A tryptophan ends the chain of our target, a JAB domain-containing protein from Hyphomicrobiales. It belongs to a site where nonpolar side chains lie beside lysines and arginines. The binder is an antibody Fv, numbered sequentially along each chain.

Target: MWLVLGLRSRGQGRRESGAFLLGKWNGSTGRVKRVVFYDDLDPNAYQHGIITFHGHGLAALWAICRNTGLEVLADCHTHGNQNTGQSVTDQRNPMIPEVGHVALIFPHFAHMAPWTARGVGVHQYLGSFRWCRHDKDGLSDRIRLLLW

Starting heavy and light chains: VH: QVQLQQSDAELVKPGASVKISCKASGYTFTDYYMHWAKQKPEQGLEWIGYIDPGDGDTKYNEKFKGKATLTADKSSSTAYMQLNSLTSEDSAVYFCKREGLAHWGQGTTLTVSS VL: DIQMTQSPASLSVSVGETVTITCRASENIYEILAWYQQKQGKSPQLLVYAADKLFDGVPSRFSGSGSGTQYSLKINSLQSEDFGSYYCQHEEDFILTFGGGTRLEIK

Predicted complex (target, then binder):
């Protein structure tokens, strides 16, 4: 619920926004415990209408993880239209370059129903800048997050 | 169809303990956190805490630490709240609420009197 | 911790009047705010989510508005069935925060 609304509000209807999903693994499924929006880690994350996330923001993220004992389960960001595929830039710049990492893409600057994962693009990193895309049910199989 | 069915009203004496249940149906019990809230007569709602039924993880409002203990039984799809060392200040209606916005139990009235 | 300050605490009005209830957050809550109606002896019922989105089946005389730290619930042309208590609620990281409530009494 607050993830979709937060992405929408921070995107202001005209720019991409993003967040890290922190939590705990239960087998192969991540259980979300906290959401950390990119602009809370780096005030300049949305400069020039694109996501530009710098190393000091990652250091702040890792500090939160150390202090809470939580892990980064996924990252997410928005696209301005219905296309939830990764751009070439997305594919070449994994936010967390670990095999198995999940990246989520929300359509329409997150102007979507906050109670469903329908329409969210689910991508999993395979290493060497390779990704696989999961179906609409793939979110619940990888990341346990109630959007409503 | 999501349903949260709470246990019946309780009348108990000061110093006792009580365990209120919330039986869930119509969804996958371990996919949603379960919240608990307190409402004294003609007063507002207070959040007590939550449990993640999938791994047993809990978080409590500081005001209720030591008073409330949240547990969940996956096999019966039932969440529990135990209240200890009861006083008249614990007399209230207690609600379970599933994660999300719309799903509340019907409430359980607890009366603590001598 | 985010605090929600709701006003007024109680209000006595006549059928047909317009009512506004306000909720102030201690910091920006990014429109992550719901409004609930509670009839005596019942559980809360969702009216508005996302600050301004009407839940299915809620009469159009109810409306929500606001952004940042200031939010309102408005009831136009009050009906006799609208008496009861009203609560705002914010959620962040699975922590629920309720406003103090507004008791709406019909004259």
């Amino acid at each position: 619920m607050w993830l979709v609304l937060g992405l929408r509000s921070r995107g202001q209807g005209r720019r991409e926004s993003g967040a890290f999903l922190l939590g705990k693994w239960n087998g192969s499924t991540g259980r979300v415990k906290r959401v950390v929006f990119y602009d809370d880690l780096d005030p300049n994350a949305y400069q020039h209408g694109i996501i530009t996330f710098h190393g000091h923001g990652l250091a702040a993220l890792w500090a939160i993880c150390r202090n809470t004992g939580l892990e980064v389960l996924a990252d997410c960001h928005t696209h301005g239209n219905q296309n939830t595929g990764q751009s070439v830039t997305d594919q070449r710049n994994p936010m967390i370059p670990e095999v198995g990492h999940v990246a989520l893409i929300f359509p329409h600057f997150a102007h979507m129903a906050p109670w469903t994962a329908r329409g969210v693009g689910v991508h999993q990193y395979l290493g060497s800048f390779r990704w696989c895309r999961h179906d609409k049910d793939g979110l619940s199989d990888r990341i346990r997050l109630l959007l409503w | 169809q999501v349903q949260l069915q709470q246990s019946d009203a309780e009348l108990v004496k000061p110093g006792a303990s009580v365990k209120i249940s919330c039986k869930a149906s119509g969804y996958t019990f371990t996919d949603y956190y379960m919240h608990w809230a307190k409402q004294k007569p003609e007063q507002g709602l207070e959040w007590i805490g939550y449990i993640d039924p999938g791994d047993g993880d809990t978080k409590y409002n500081e005001k209720f630490k030591g008073k409330a203990t949240l547990t969940a039984d996956k096999s019966s799809s039932t969440a529990y709240m135990q209240l200890n060392s009861l006083t008249s200040e614990d007399s209230a209606v207690y609600f379970c609420k599933r994660e999300g916005l719309a799903h509340w139990g019907q409430g359980t009235t607890l009366t603590v009197s001598s | 911790d985010i605090q929600m300050t709701q006003s007024p605490a109680s209000l006595s009005v006549s059928v047909g009047e317009t009512v506004t209830i306000t909720c102030r957050a201690s910091e920006n809550i990014y429109e992550i705010l719901a409004w609930y109606q509670q009839k005596q002896g019942k559980s809360p019922q969702l009216l508005v989510y996302a600050a301004d989105k009407l839940f299915d089946g809620v009469p159009s005389r109810f409306s929500g508005s606001g952004s940042g730290t200031q939010y309102s619930l408005k009831i136009n042309s009050l009906q006799s069935e609208d008496f009861g208590s009203y609560y705002c609620q914010h959620e962040e990281d699975f922590i629920l925060t309720f406003g103090g409530g507004t008791r709406l009494e019909i004259k």

All structures and outcomes here are model predictions, untested by experiment. Each design is compared with the baseline, the best design up to that point.

We begin with three light-chain swaps, E31D, E92D and D93N. Glu31 hydrogen-bonds to target Ser9, Glu92 has no lasting contact, and Asp93 forms a salt bridge with target Arg34 and a hydrogen bond to the Val35 backbone. The design is predicted to bind better and becomes the baseline. Asp31 only grazes the target, and Asp92 stays clear. Asn93 gives up the salt bridge but keeps the backbone bond and meets target Trp2, which also gains a hydrogen bond from light Glu91. Better contact around Trp2 may explain the gain, though no single swap can be credited.

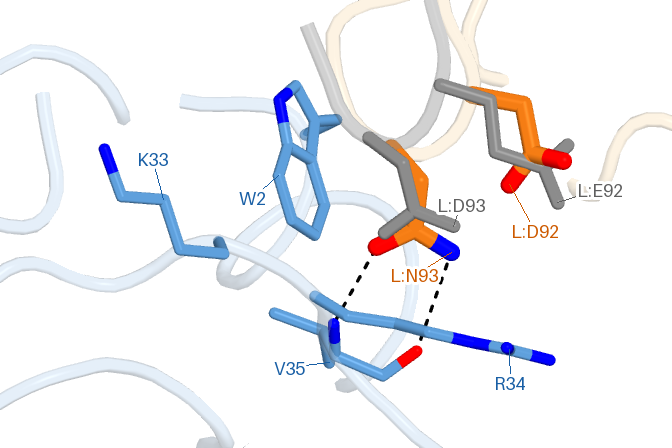
Light D93N and E92D near target Trp2, Arg34 and Val35, with old side chains gray, new ones orange and target residues blue. In every panel, a dashed line is a polar contact in that particular model; some don't hold up in repeat predictions, and the text doesn't count them.

Light F94Y adds a hydroxyl to a ring resting against target Trp2 and Lys33. Computed binding goes down. Tyr94 keeps only Lys33, while heavy Tyr33 loses a hydrogen bond to target Lys33 and heavy Asp57 its salt bridge to target Lys24. The hydroxyl may be hard to accommodate here.

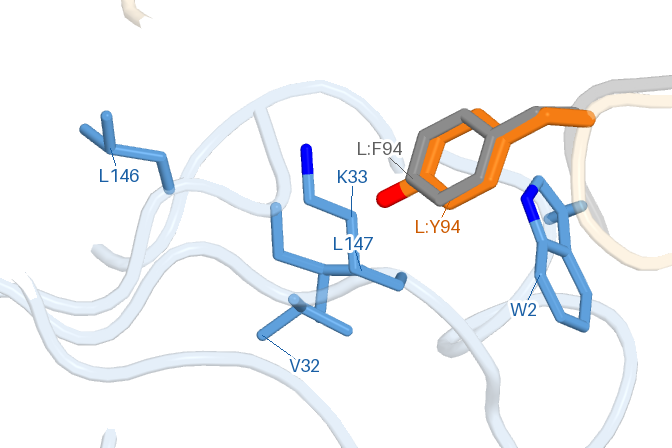
Light F94Y with target Trp2, Val32 and Lys33.

Heavy D55G removes a CDR-H2 side chain that lies along target Arg31 and pairs with Lys33. The design ranks far lower. Its pose is too uncertain to interpret, but glycine plainly offers these basic residues no countercharge, which is a likely cause.

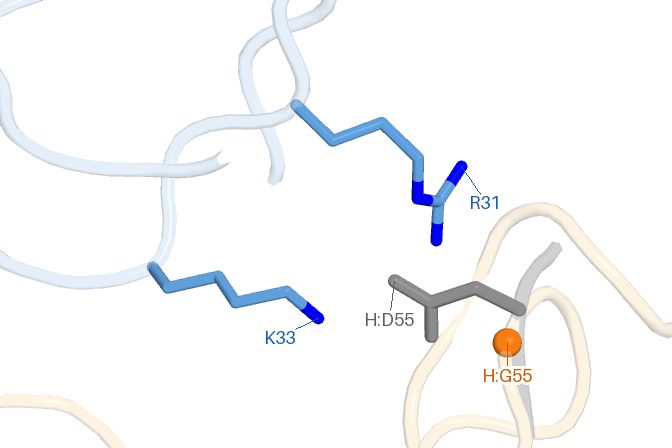
Heavy D55G with target Arg31 and Lys33.

Light F94E replaces the ring against target Trp2 and Lys33 with an acid. It is predicted to bind far worse, and the complex cannot be modelled reliably. A nearby lysine apparently does not make up for losing the nonpolar ring.

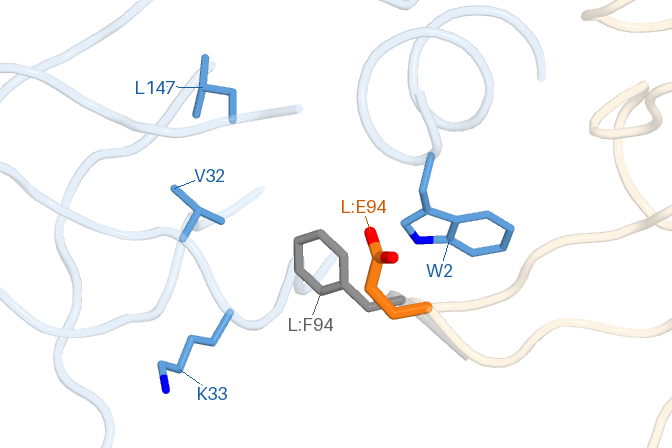
Light F94E with target Trp2, Lys33 and Leu147.

Light I32V trims a side chain touching target Trp2, Leu5 and Gly6. Computed binding is about the same, so the baseline stays. Valine loses Gly6 but retains the two larger partners, which probably matter more.

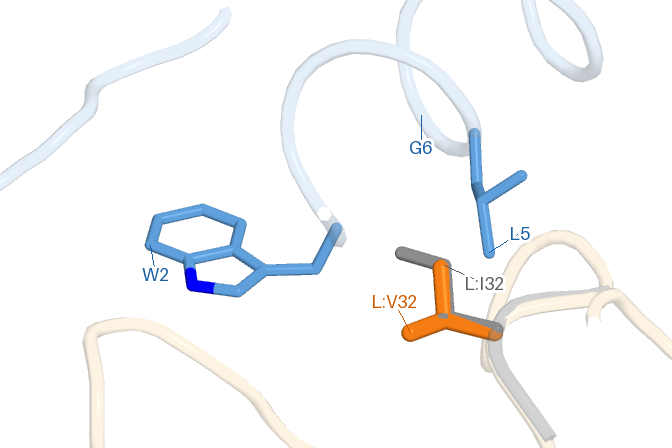
Light I32V with target Trp2, Leu5 and Gly6.

Heavy L101P changes a CDR-H3 residue in contact with target Met1. The swap is expected to enhance affinity and joins the baseline. Proline still touches Met1, and heavy Tyr33 loses its hydrogen bond to target Lys33, so the contacts do not explain the gain. Proline restricts the backbone and might steady the loop.

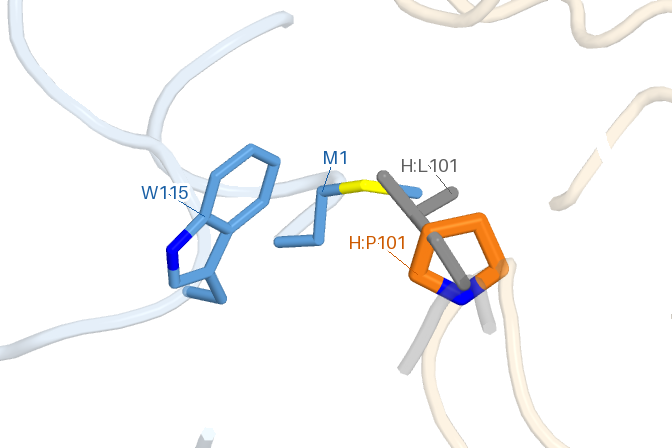
Heavy L101P with target Met1 and Trp115.

Light F94Y returns on this baseline, where the phenylalanine touches target Trp2, Lys33 and Leu147. The design ranks lower. Tyrosine loses Leu147, although heavy Glu99 now reaches target Trp148. Again, the polar hydroxyl seems to disturb how the ring sits.

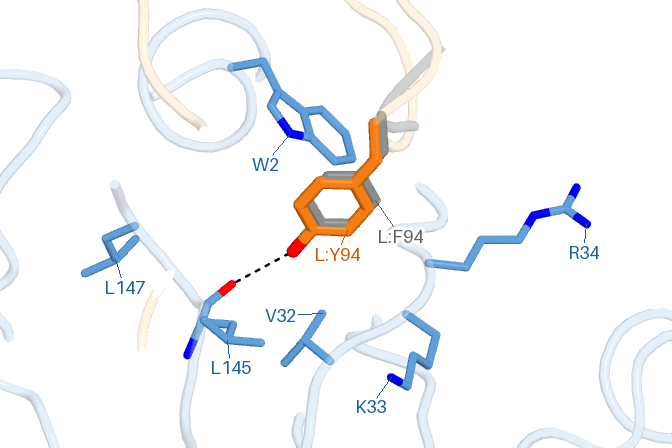
Light F94Y with target Trp2, Lys33 and Leu147.

Light E91D shortens the acid that lies against target Trp2 and hydrogen-bonds to it. This is predicted to diminish binding. Aspartate just brushes Trp2 and makes no bond, presumably because it lacks the reach.

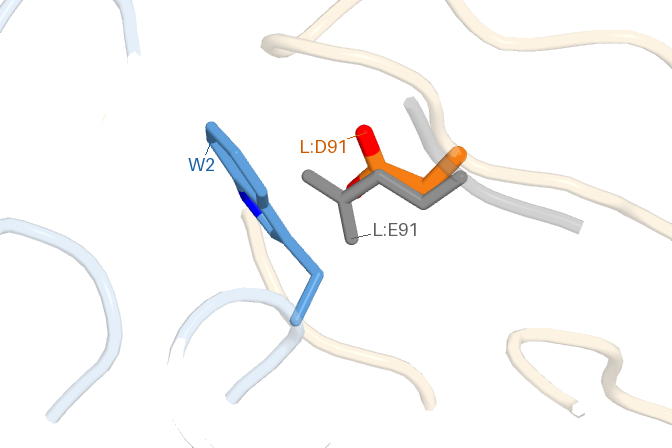
Light E91D with target Trp2.

Heavy Y32R exchanges a ring against target Trp148 for a long, positive side chain. The ranking is essentially unchanged, and the swap is not kept. Arginine also lies against Trp148, suggesting that its flat guanidinium group or carbon chain can stand in for the ring.

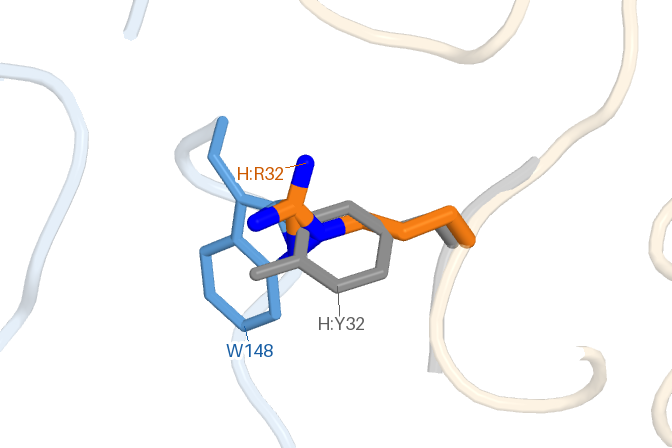
Heavy Y32R with target Trp148.

The next design combines heavy Y32R and G54Y with light F94Y. Tyr32 touches target Trp148, Gly54 skims Arg31, and Phe94 meets Trp2, Lys33 and Leu147. Computed binding goes down. Arg32 adds a hydrogen bond to the Trp148 backbone, and Tyr54 bonds to target Asn26 and rests against Arg31. Tyr94, however, keeps only Trp2, and heavy Asp57 no longer lies against target Lys33. Given its effect alone, F94Y is a plausible cause, and the new hydrogen bonds do not rescue the design.

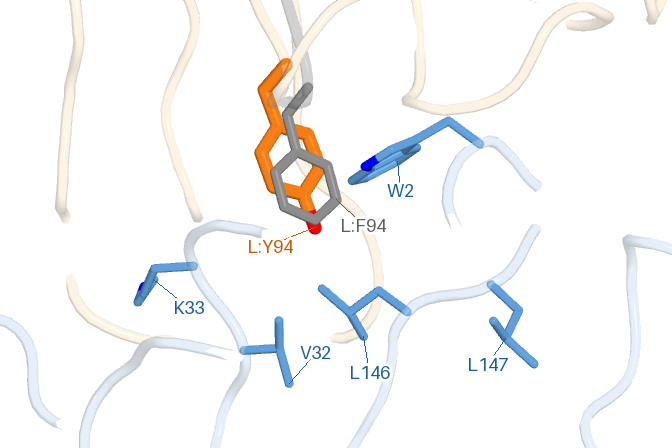
Light F94Y with target Trp2, Lys33 and Leu147.

Now take heavy Y33N and D57E with light F94S. Tyr33 hydrogen-bonds to the target Val32 backbone, Asp57 bridges to Lys24 and Lys33, and Phe94 touches Trp2, Lys33 and Leu147. The design is predicted to bind far worse. Neither Asn33 nor Ser94 holds a contact, Glu57 pairs with Lys33 alone, and contacts shift elsewhere. Replacing both rings with small polar groups probably leaves gaps, though the three effects cannot be separated.

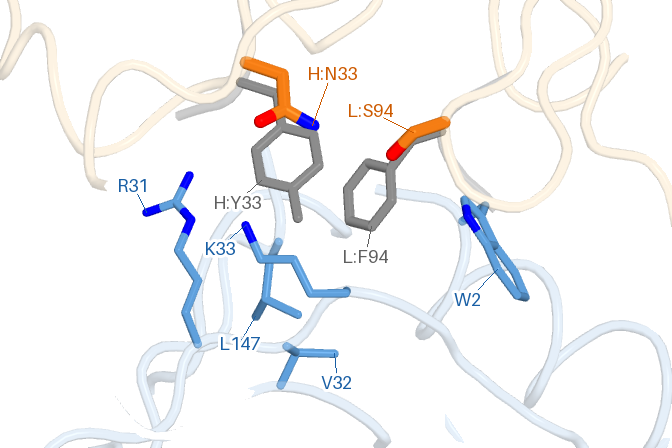
Light F94S and heavy Y33N with target Trp2, Val32, Lys33 and Leu147.

Light D52W puts a large ring where the aspartate only grazes target Arg8. Computed binding hardly moves, and the baseline stands. Tryptophan is just as marginal a contact, while light Lys53 is no longer near the like-charged Arg8. The position seems too peripheral for bulk to help.

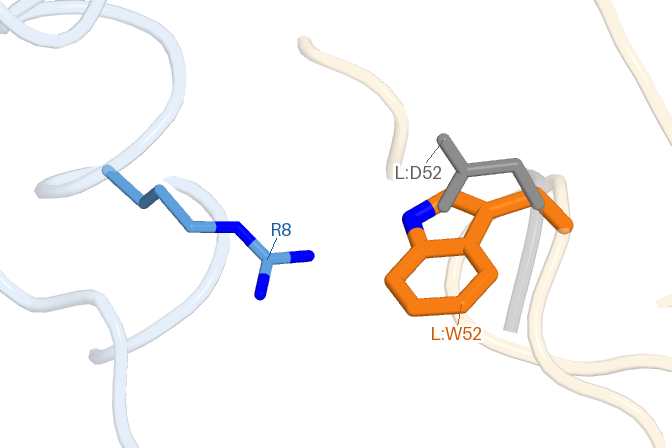
Light D52W with target Arg8.

Heavy E99F replaces a CDR-H3 acid that makes only a glancing contact with target Trp2. The swap is predicted to boost binding and is carried forward. Phe99 nestles among target Met1, Pro114, Trp115 and Trp148. Heavy Tyr33 gains contact and a backbone-to-backbone hydrogen bond with Trp148, and heavy Asp31 reaches target Leu146, while heavy Pro101 leaves Met1. The likely lesson is that a ring fills this hydrophobic cluster, where a carboxylate would be costly to strip of water.

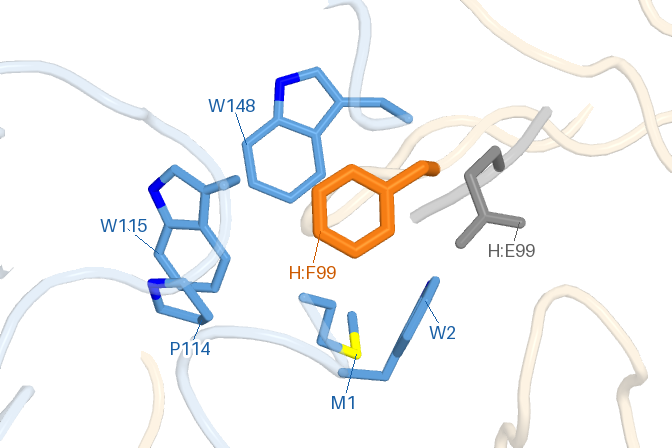
Heavy E99F with target Met1, Pro114, Trp115 and Trp148.

Light E91M puts a nonpolar side chain in place of the acid bonded to target Trp2. It is expected to reduce affinity. Methionine touches Trp2 without the hydrogen bond; heavy Tyr33 also loses target Trp148, and light Asn93 no longer rests against target Val35. Together with E91D, this suggests that the position needs both length and a good hydrogen-bond acceptor.

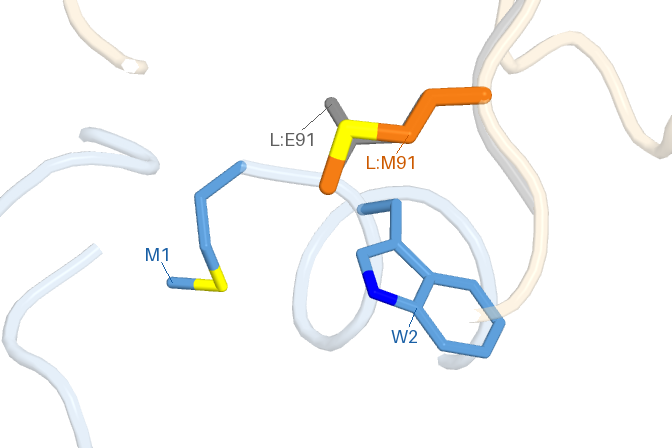
Light E91M with target Met1 and Trp2.

Consider light Y30I, F55L and F94D together. Tyr30 touches target Arg10 and bonds through its backbone to Ser9, Phe55 meets Trp115, and Phe94 now contacts Val32, Lys33, Leu147 and Trp148. The design ranks lower. Ile30 and Leu55 keep their partners, but Asp94 only brushes target Met1, and neighbouring contacts with target Gly6 and Val35 weaken. Losing the ring at 94 is the likeliest cause, in line with the earlier swaps there.

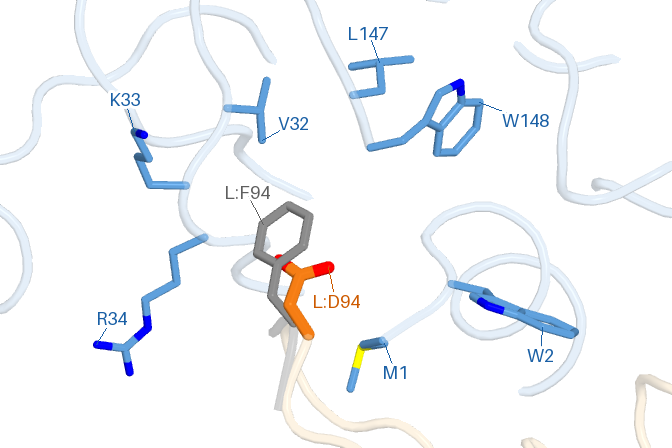
Light F94D with target Met1, Val32, Lys33, Leu147 and Trp148.

Heavy D55E and D57Y come with light Y30F. Asp55 lies along target Arg31 and pairs with Lys33, Asp57 pairs with Lys24 and Lys33, and Tyr30 contacts Ser9 and Arg10. Computed binding goes down. Phe30 preserves its contacts, Glu55 adds a salt bridge to Arg31, and heavy Tyr33 bonds to target Lys33. Tyr57 still touches Lys33 but cannot form salt bridges, a loss that may outweigh those gains, although no design isolates it.

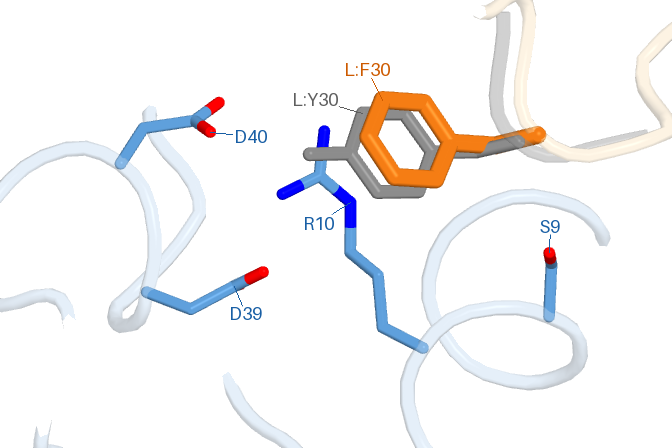
Light Y30F with target Ser9 and Arg10.

Light Y49N changes a framework ring that covers target Pro114 and Trp115. The design is predicted to bind worse. Asparagine retains only Trp115 and is probably too small and polar to cover this surface.

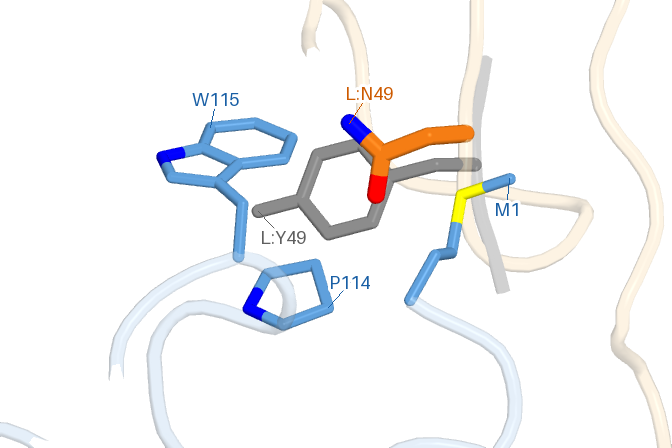
Light Y49N with target Pro114 and Trp115.

The best design overall carries light E31D, E92D and D93N with heavy L101P and E99F. It ranks far higher than the start, and its interface is predicted with confidence.

Final heavy and light chains: VH: QVQLQQSDAELVKPGASVKISCKASGYTFTDYYMHWAKQKPEQGLEWIGYIDPGDGDTKYNEKFKGKATLTADKSSSTAYMQLNSLTSEDSAVYFCKRFGPAHWGQGTTLTVSS VL: DIQMTQSPASLSVSVGETVTITCRASENIYDILAWYQQKQGKSPQLLVYAADKLFDGVPSRFSGSGSGTQYSLKINSLQSEDFGSYYCQHEDNFILTFGGGTRLEIK

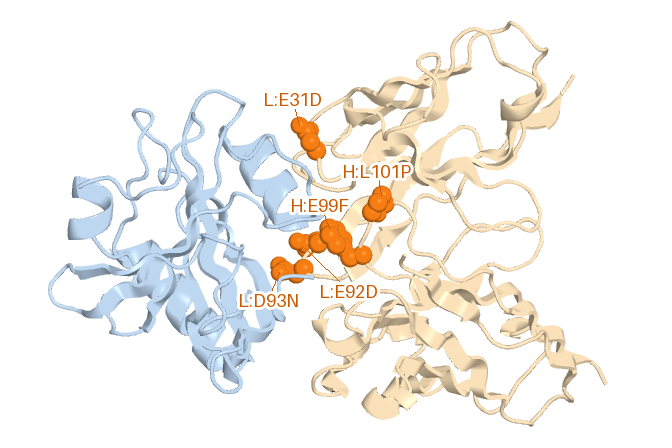
The final complex, with the target pale blue, the binder pale orange and side chains that differ from the start as orange spheres.

What does this target want? The predictions favor rings against its nonpolar surfaces: heavy Phe99 among target Met1, Pro114, Trp115 and Trp148, light Tyr49 over Pro114 and Trp115, and light Phe94 against Val32, Lys33, Leu147 and Trp148. Heavy Tyr33, which bonds to the target backbone, also looks worth keeping. They favor acids in heavy CDR-H2, where Asp52, Asp55 and Asp57 face target Lys24, Arg31 and Lys33, with the clearest evidence at 55. Target Trp2 is best served by the reach and hydrogen bond of light Glu91. Proline is preferred to leucine at heavy 101, and light Asn93 is supported as part of a group of swaps. Heavy 32 and light 32 and 52 tolerate the alternatives tried.

The predictions argue against polar replacements at light 94, even tyrosine, and against shrinking light Tyr49, removing the acid at heavy 55, or making light Glu91 shorter or nonpolar.